Client: The target is acyl carrier protein from Pseudomonadota: MNSASDRYLQQLSALLKDFTQDWDSATDEPITRETRLFADLSFESIDIIQLIVAIQEEVVKRNVPFDSLLMKEGRYVDDLSVGQIADHLAAQAG

The starting nanobody, numbered sequentially like the target: DVQLVESGGGLVQPGGSLRLSCAASGRSFSDQVFGWFRQAPGKAREFVVAIDESGKTKDAVSLEGRFTISRDNAKNTVYLQINSLRPEDTAVYYCASLDIYRDPSTGELVIAMYWGQGTLVTVSS

Structure prediction before any mutation:
Amino acid sequence: MNSASDRYLQQLSALLKDFTQDWDSATDEPITRETRLFADLSFESIDIIQLIVAIQEEVVKRNVPFDSLLMKEGRYVDDLSVGQIADHLAAQAG
Amino acid sequence: DVQLVESGGGLVQPGGSLRLSCAASGRSFSDQVFGWFRQAPGKAREFVVAIDESGKTKDAVSLEGRFTISRDNAKNTVYLQINSLRPEDTAVYYCASLDIYRDPSTGELVIAMYWGQGTLVTVSS
């Protein structure tokens, strides 16, 4: 269990609830590690650029590279889960 | 690889207007999402407005529609039109791009983000 990742998950969950609160797809369902940005939260590509910067300015308060997020460990992913983002942030802090 | 160069910043009076440009080079311009962000001295970088591949835009609600993004795919250039300038709009303005594509060999989503160096806008009374 990565406690830094769990703390980032909590921060990301709060950010994402605020980020999506006015969306037609907004829901009271909890955000979990398995929640996916495109499939579950109805993100569009335009939303990703805003989210990345919001994370850097509000969660970690520094620039964090995201260009390698989907290429981690030599594989591409089809979507981004909140857990993957939390793990990425925890790895960047260490 | 993408490179972005902002221009058009400068000193303007309150109530004035300014148009910033972001010249892009590298990978296909028409497939990318672009955004404008800004950072005032001592403050966090703040979202201003973004435009996707289809021309759909989203802006920060707090900016009251004073900031309009556009793109010219023929010139590989993104613009930010700033109207009704206020002293609190003083900041370094950054162009950013997000290249989201499906890797043709694996079928997986790839996300790459690039930043310009910024252009300073100063609004003084």
């Amino acid at each position: 269990m990565n406690s830094a990742s769990d703390r980032y998950l909590q921060q990301l969950s709060a950010l994402l609830k605020d980020f999506t609160q006015d969306w037609d797809s907004a829901t009271d369902e909890p955000i979990t590690r398995e929640t996916r940005l495109f499939a579950d939260l109805s993100f569009e590509s335009i939303d990703i650029i805003q989210l990345i910067v919001a994370i850097q300015e509000e969660v970690v308060k520094r620039n964090v590279p995201f260009d390698s997020l989907l290429m981690k460990e030599g594989r591409y992913v089809d979507d981004l889960s909140v857990g993957q983002i939390a793990d990425h942030l925890a790895a960047q802090a260490g | 690889d993408v490179q972005l160069v902002e221009s058009g910043g400068g000193l303007v009076q309150p109530g004035g207007s300014l148009r910033l440009s972001c010249a892009a080079s590298g990978r296909s311009f028409s497939d990318q999402v672009f955004g404008w962000f800004r950072q005032a001295p001592g403050k966090a970088r703040e979202f201003v407005v973004a435009i996707d591949e289809s021309g759909k835009t989203k802006d920060a609600v707090s900016l009251e529609g004073r900031f309009t993004i556009s793109r010219d795919n023929a010139k590989n250039t993104v613009y930010l039109q700033i109207n009704s300038l206020r002293p609190e709009d003083t900041a370094v303005y950054y162009c950013a791009s997000l290249d989201i594509y499906r890797d043709p060999s694996t079928g997986e989503l790839v996300i790459a983000m690039y930043w310009g160096q910024g252009t300073l806008v100063t609004v003084s009374s």

Consultant: Every structure and binding outcome here is computed, with no experimental measurement behind it.

Client: Does L109I with I111L weaken or strengthen the binder's predicted grip?

Consultant: Neither, it is essentially unchanged. In the binder's CDR3, position 109 trades the target's L70 for M71, G74, R75 and Y76, while 111 stays against L70. Touching more residues brings no evident gain, so the starting design stands.

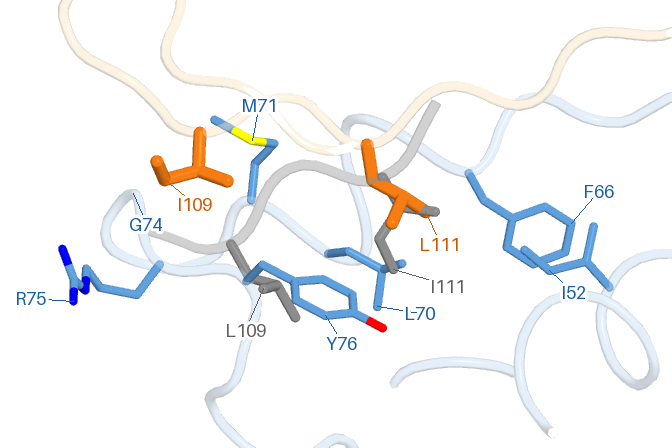
L109I and I111L near target L70, M71 and Y76, with the old binder overlaid on the new pose, old side chains gray, new ones orange and target residues blue. The close-ups each come from a single predicted structure, whose polar contacts are dashed; only those that persist from model to model count as bonds in the text.

Client: Would you expect L98F with L109M to loosen the hold?

Consultant: Yes, it is predicted to loosen. Both CDR3 leucines meet hydrophobic target residues, 98 at I48 and I49, and 109 at L70. The variant has no reliable placement, and neither substitution can be blamed individually.

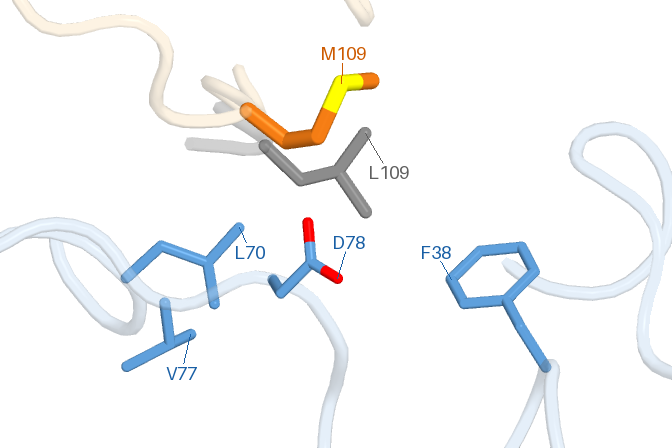
L109M near target F38 and L70, overlaid on the earlier pose.

Client: Should I expect E108L with M113R to leave binding intact, or change it?

Consultant: Change it, much for the worse, with no dependable pose predicted. In CDR3, E108 has no lasting contact, but M113 lies against the target's I49 and I52. Burying a charge there could be costly, though the pair leaves that uncertain.

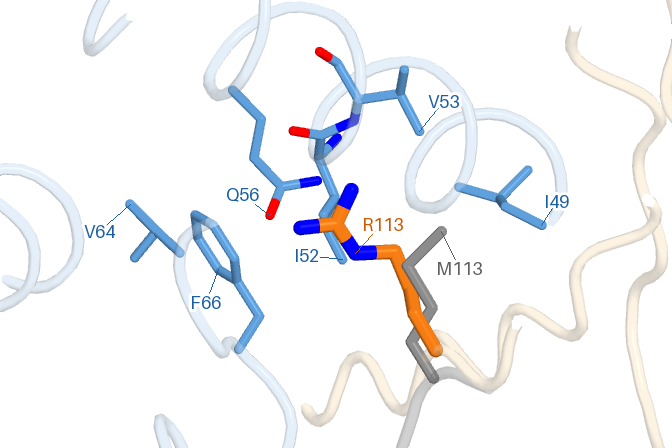
M113R near target I49 and I52, overlaid on the earlier pose.

Client: Does predicted binding rise after L98W?

Consultant: No, it falls sharply, and the pose becomes uncertain. Leucine fits against the target's I48 and I49, where tryptophan's double ring is probably too bulky.

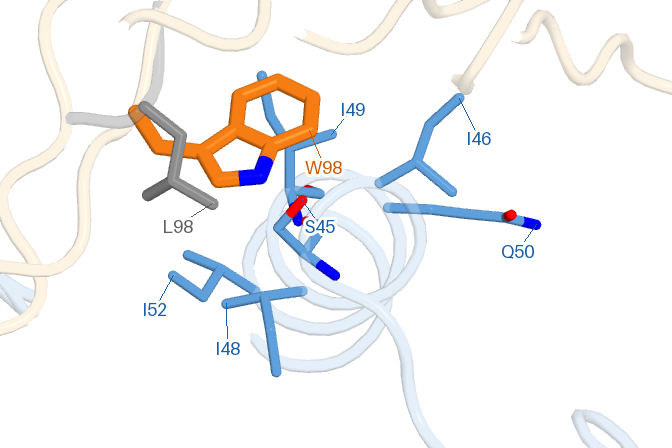
L98W near target I48 and I49, overlaid on the earlier pose.

Client: How does L109D fare against the best design so far?

Consultant: About equally, in the predictions. Leucine's contact with target L70 goes, and aspartate only grazes target R75, so that hydrophobic contact seems dispensable. The starting design stays.

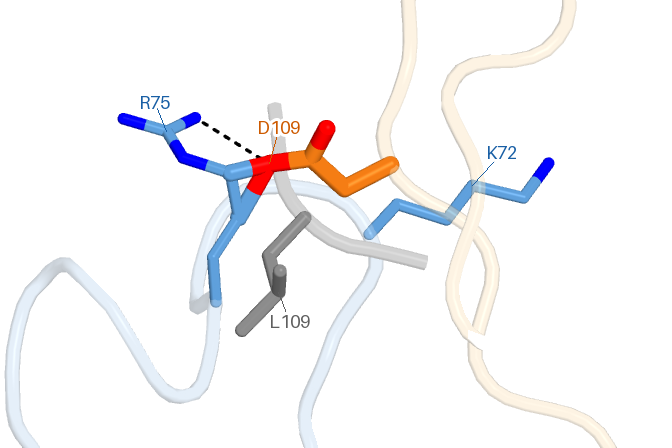
L109D near target K72 and R75, with the old binder overlaid on the new pose.

Client: Does D52Y with A112L weaken or strengthen the modelled grip?

Consultant: Weakens it greatly. D52, in CDR2, rests on the target's I46, while A112, in CDR3, has no steady partner. Either larger side chain might crowd its surroundings, but without a trustworthy pose the cause is unclear.

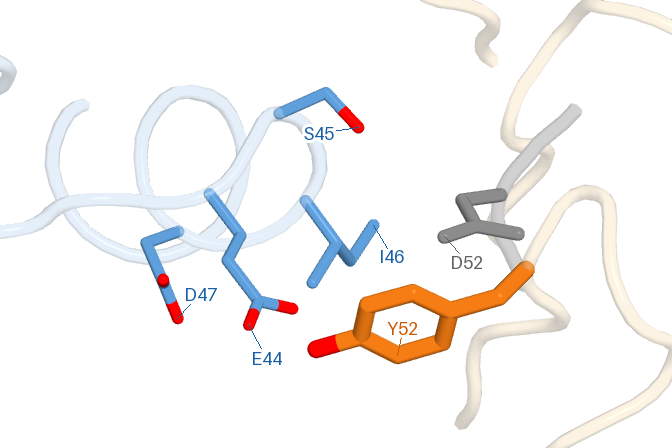
D52Y near target E44, S45, I46 and D47.

Client: Would you expect V33I with D99G to loosen the hold?

Consultant: No, it is predicted to tighten, and both carry forward. In CDR1, the longer isoleucine keeps target I49 and reaches S45. In CDR3, glycine brushes target Y76, where aspartate had no stable contact. The pose shifts, bringing binder K58 against target W23 and binder L98 against target I52. Fuller packing, a freer loop or the loss of a negative charge near an acidic protein could each contribute.

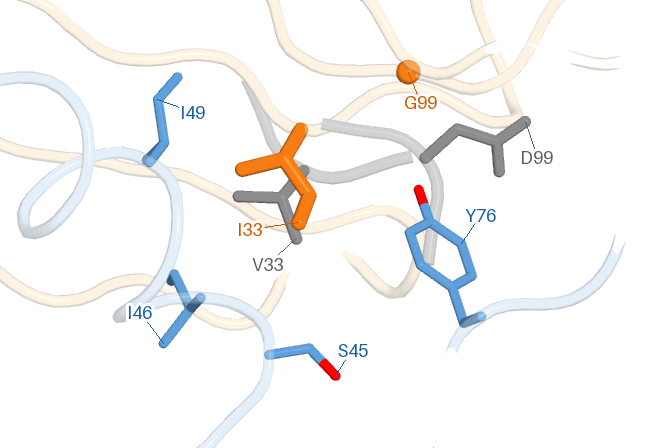
V33I and D99G near target S45, I49 and Y76.

Client: Should I expect I111V to leave binding intact, or change it?

Consultant: Change it, for the better, by prediction, making this the best design so far. Both side chains meet the target's D67, L70, M71 and Y76, so the contacts don't explain the gain. Valine, one carbon smaller, may simply fit more comfortably.

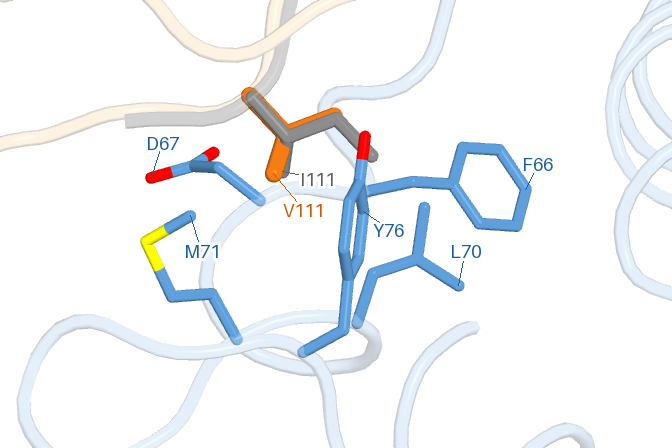
I111V near target D67, L70, M71 and Y76.

Client: Does predicted binding rise after L98F alone?

Consultant: No, it falls steeply. The ring keeps target I48, I49 and I52 and adds L70, but binder I33 loses target I49 and binder V111 loses target Y76. In this design, the extra bulk appears to disrupt neighboring contacts.

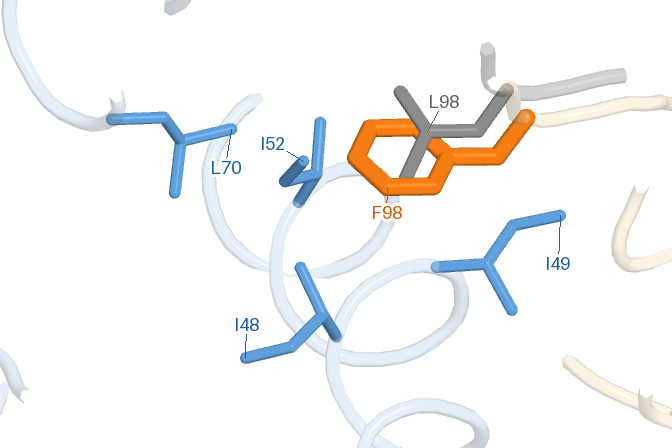
L98F near target I48, I49, I52 and L70.

Client: How does K58Y with L98Y fare?

Consultant: Far worse, and no convincing pose is predicted. K58, in CDR2, lies against the target's W23 and I46 and forms a salt bridge with D47, which tyrosine cannot replace. The other tyrosine puts a polar-tipped ring where leucine meets three target isoleucines. Either could hurt.

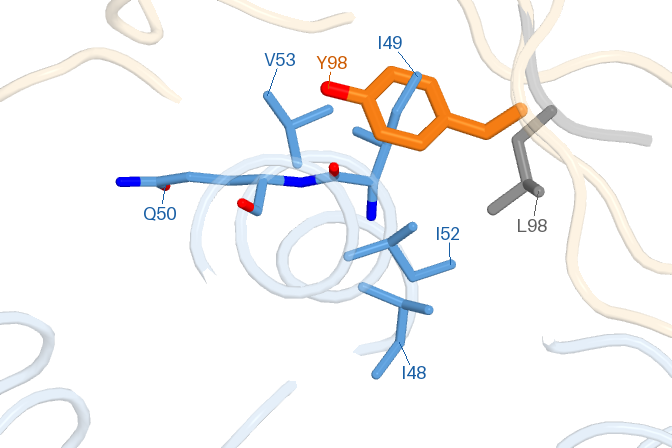
L98Y near target I48, I49 and I52, overlaid on the earlier pose.

Client: Does I51Y with M113L weaken or strengthen the predicted grip?

Consultant: Strengthens it, and both join the best design so far. Position 51, in CDR2, only skims target I46 before and after. The shorter L113 keeps target I49 but gives up I52 and V53, and binder L98 also leaves I52. Meanwhile, the binder's framework R45 gains a salt bridge with target E57. The binder may be better seated, but neither substitution can take sole credit.

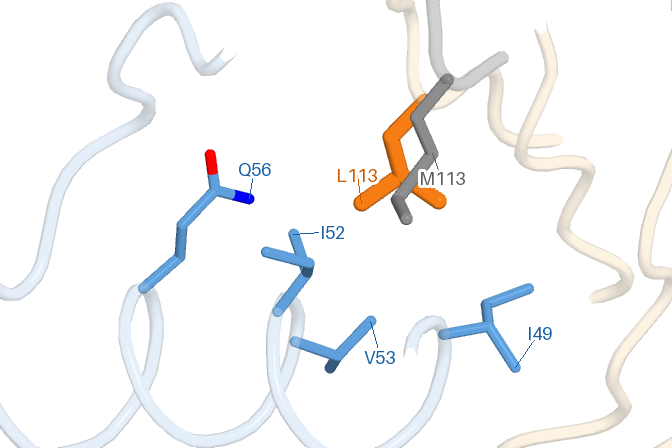
M113L near target I49, I52, V53 and Q56.

Client: Would you expect F34P to loosen the hold?

Consultant: Yes, drastically, with no reliable pose predicted. F34, in CDR1, has only a glancing contact with target I49, so the cause is probably structural. Proline restricts the backbone and removes a large hydrophobic side chain right beside binder I33.

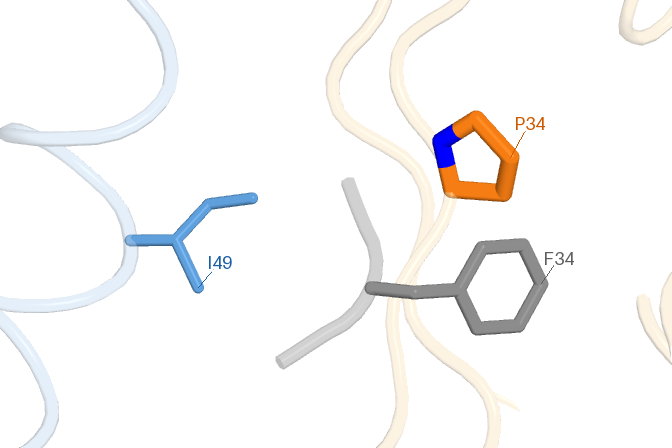
F34P near target I49.

Client: Should I expect L98F to leave binding intact in this newer design, or change it?

Consultant: Leave it intact, according to the prediction. The ring keeps target I48 and I49 and adds I52 and L70, while binder E53 gains a hydrogen bond to target S45. The earlier losses don't recur, perhaps because I51Y and M113L leave more room. With no advantage to the ring, leucine stays.

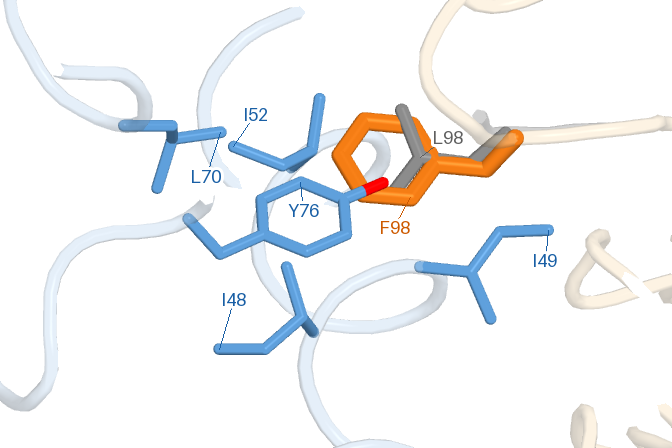
L98F near target I48, I49, I52, L70 and Y76.

Client: Does predicted binding rise after G99L?

Consultant: No, it drops sharply. Glycine's light touch on target Y76 disappears, and leucine finds no steady partner. Binder L98 and L109 gain target I52 and Y76 respectively, but binder I100 and V111 both lose target M71. The loop may need glycine's small size or flexibility to sit well.

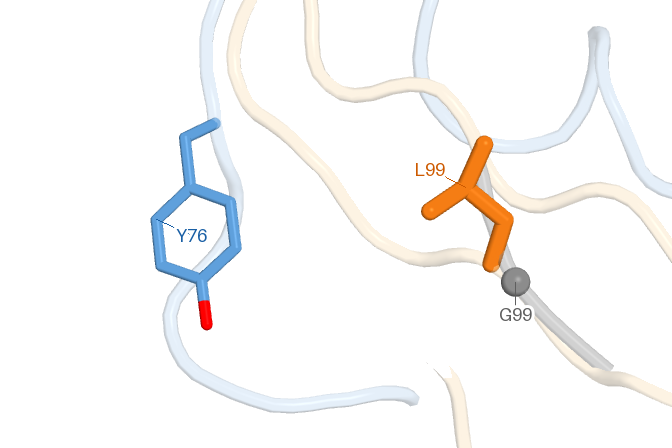
G99L near target Y76.

Client: How does F29M with L98R fare?

Consultant: It is predicted to fare much worse. Position 29, in CDR1, has no lasting target contact either way. R98 keeps target I49 and forms a hydrogen bond to Y76, but loses I48. Binder I33 gains target I46, and binder V61 gains target D22. A charge among the isoleucines may outweigh those gains, though F29M could also disturb its loop.

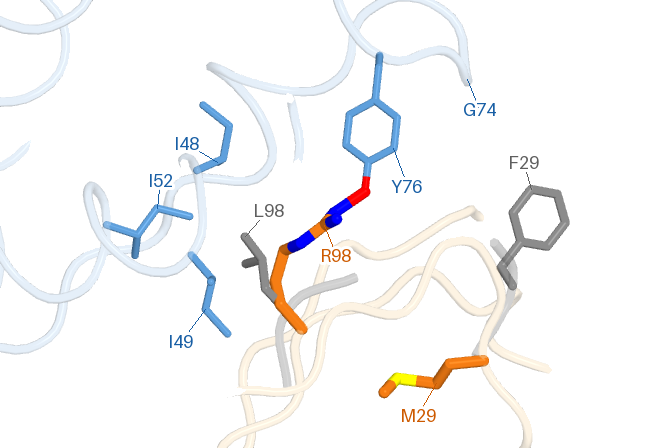
L98R and F29M with target I48, I49 and Y76.

Client: Does K58Y alone weaken or strengthen the modelled grip?

Consultant: Weakens it severely, leaving the pose uncertain. Lysine's carbon chain lies against target W23 and I46 while its charge pairs with D47, and tyrosine presumably cannot fill both roles. This substitution could by itself account for the earlier drop with L98Y.

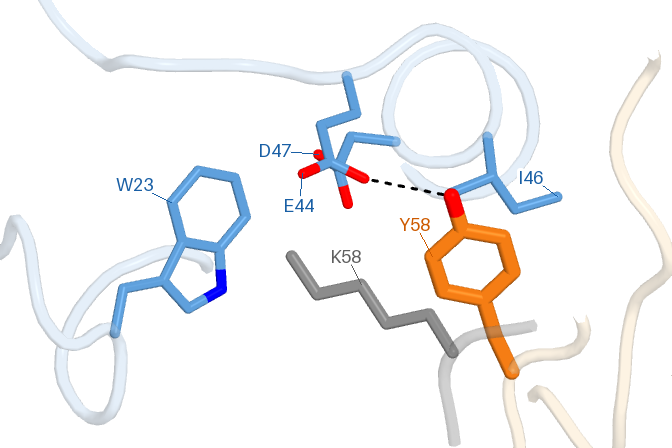
K58Y near target W23, E44, I46 and D47.

Client: Which design is best overall?

Consultant: The one carrying V33I, I51Y, D99G, I111V and M113L. It is predicted to bind far better than the start, with a confidently modelled interface.

Its sequence is: DVQLVESGGGLVQPGGSLRLSCAASGRSFSDQIFGWFRQAPGKAREFVVAYDESGKTKDAVSLEGRFTISRDNAKNTVYLQINSLRPEDTAVYYCASLGIYRDPSTGELVVALYWGQGTLVTVSS

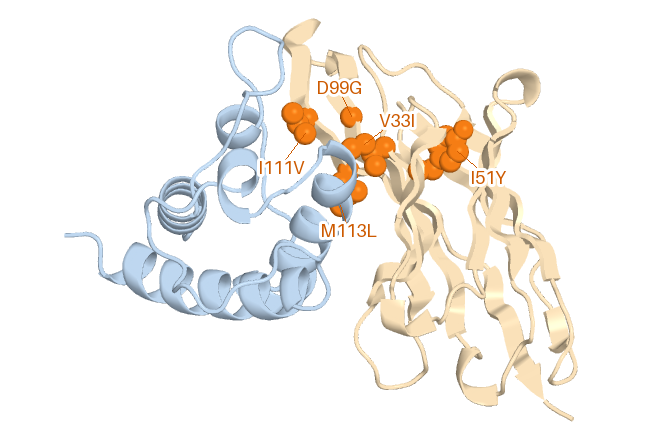
The final complex, with the target pale blue, the binder pale orange and the substituted side chains as orange spheres.

Client: What does this target want from a binder?

Consultant: The predictions favor a hydrophobic center with positive charges around it. Binder I33, F37, L98 and L113 gather on the target's helical I49, with L98 also covering I48. Binder F37 and W115 meet target V53, F47 meets Q50, and A50 and D52 meet I46. Binder R45, K56 and K58 pair with target E57, E44 and D47 respectively, though only K58 is tested by substitution.

In CDR3, they favor glycine over leucine at 99 and valine over isoleucine at 111, where V111 joins I100 against target M71 and Y76. Position 109 appears tolerant.

They disfavor proline at 34, tyrosine at 58 and bulky rings at 98, where phenylalanine at best matches leucine. Arginine at 98 or 113 also looks unfavorable, although each appears only alongside another substitution. For this target, a comfortable fit seems to matter more than additional contacts.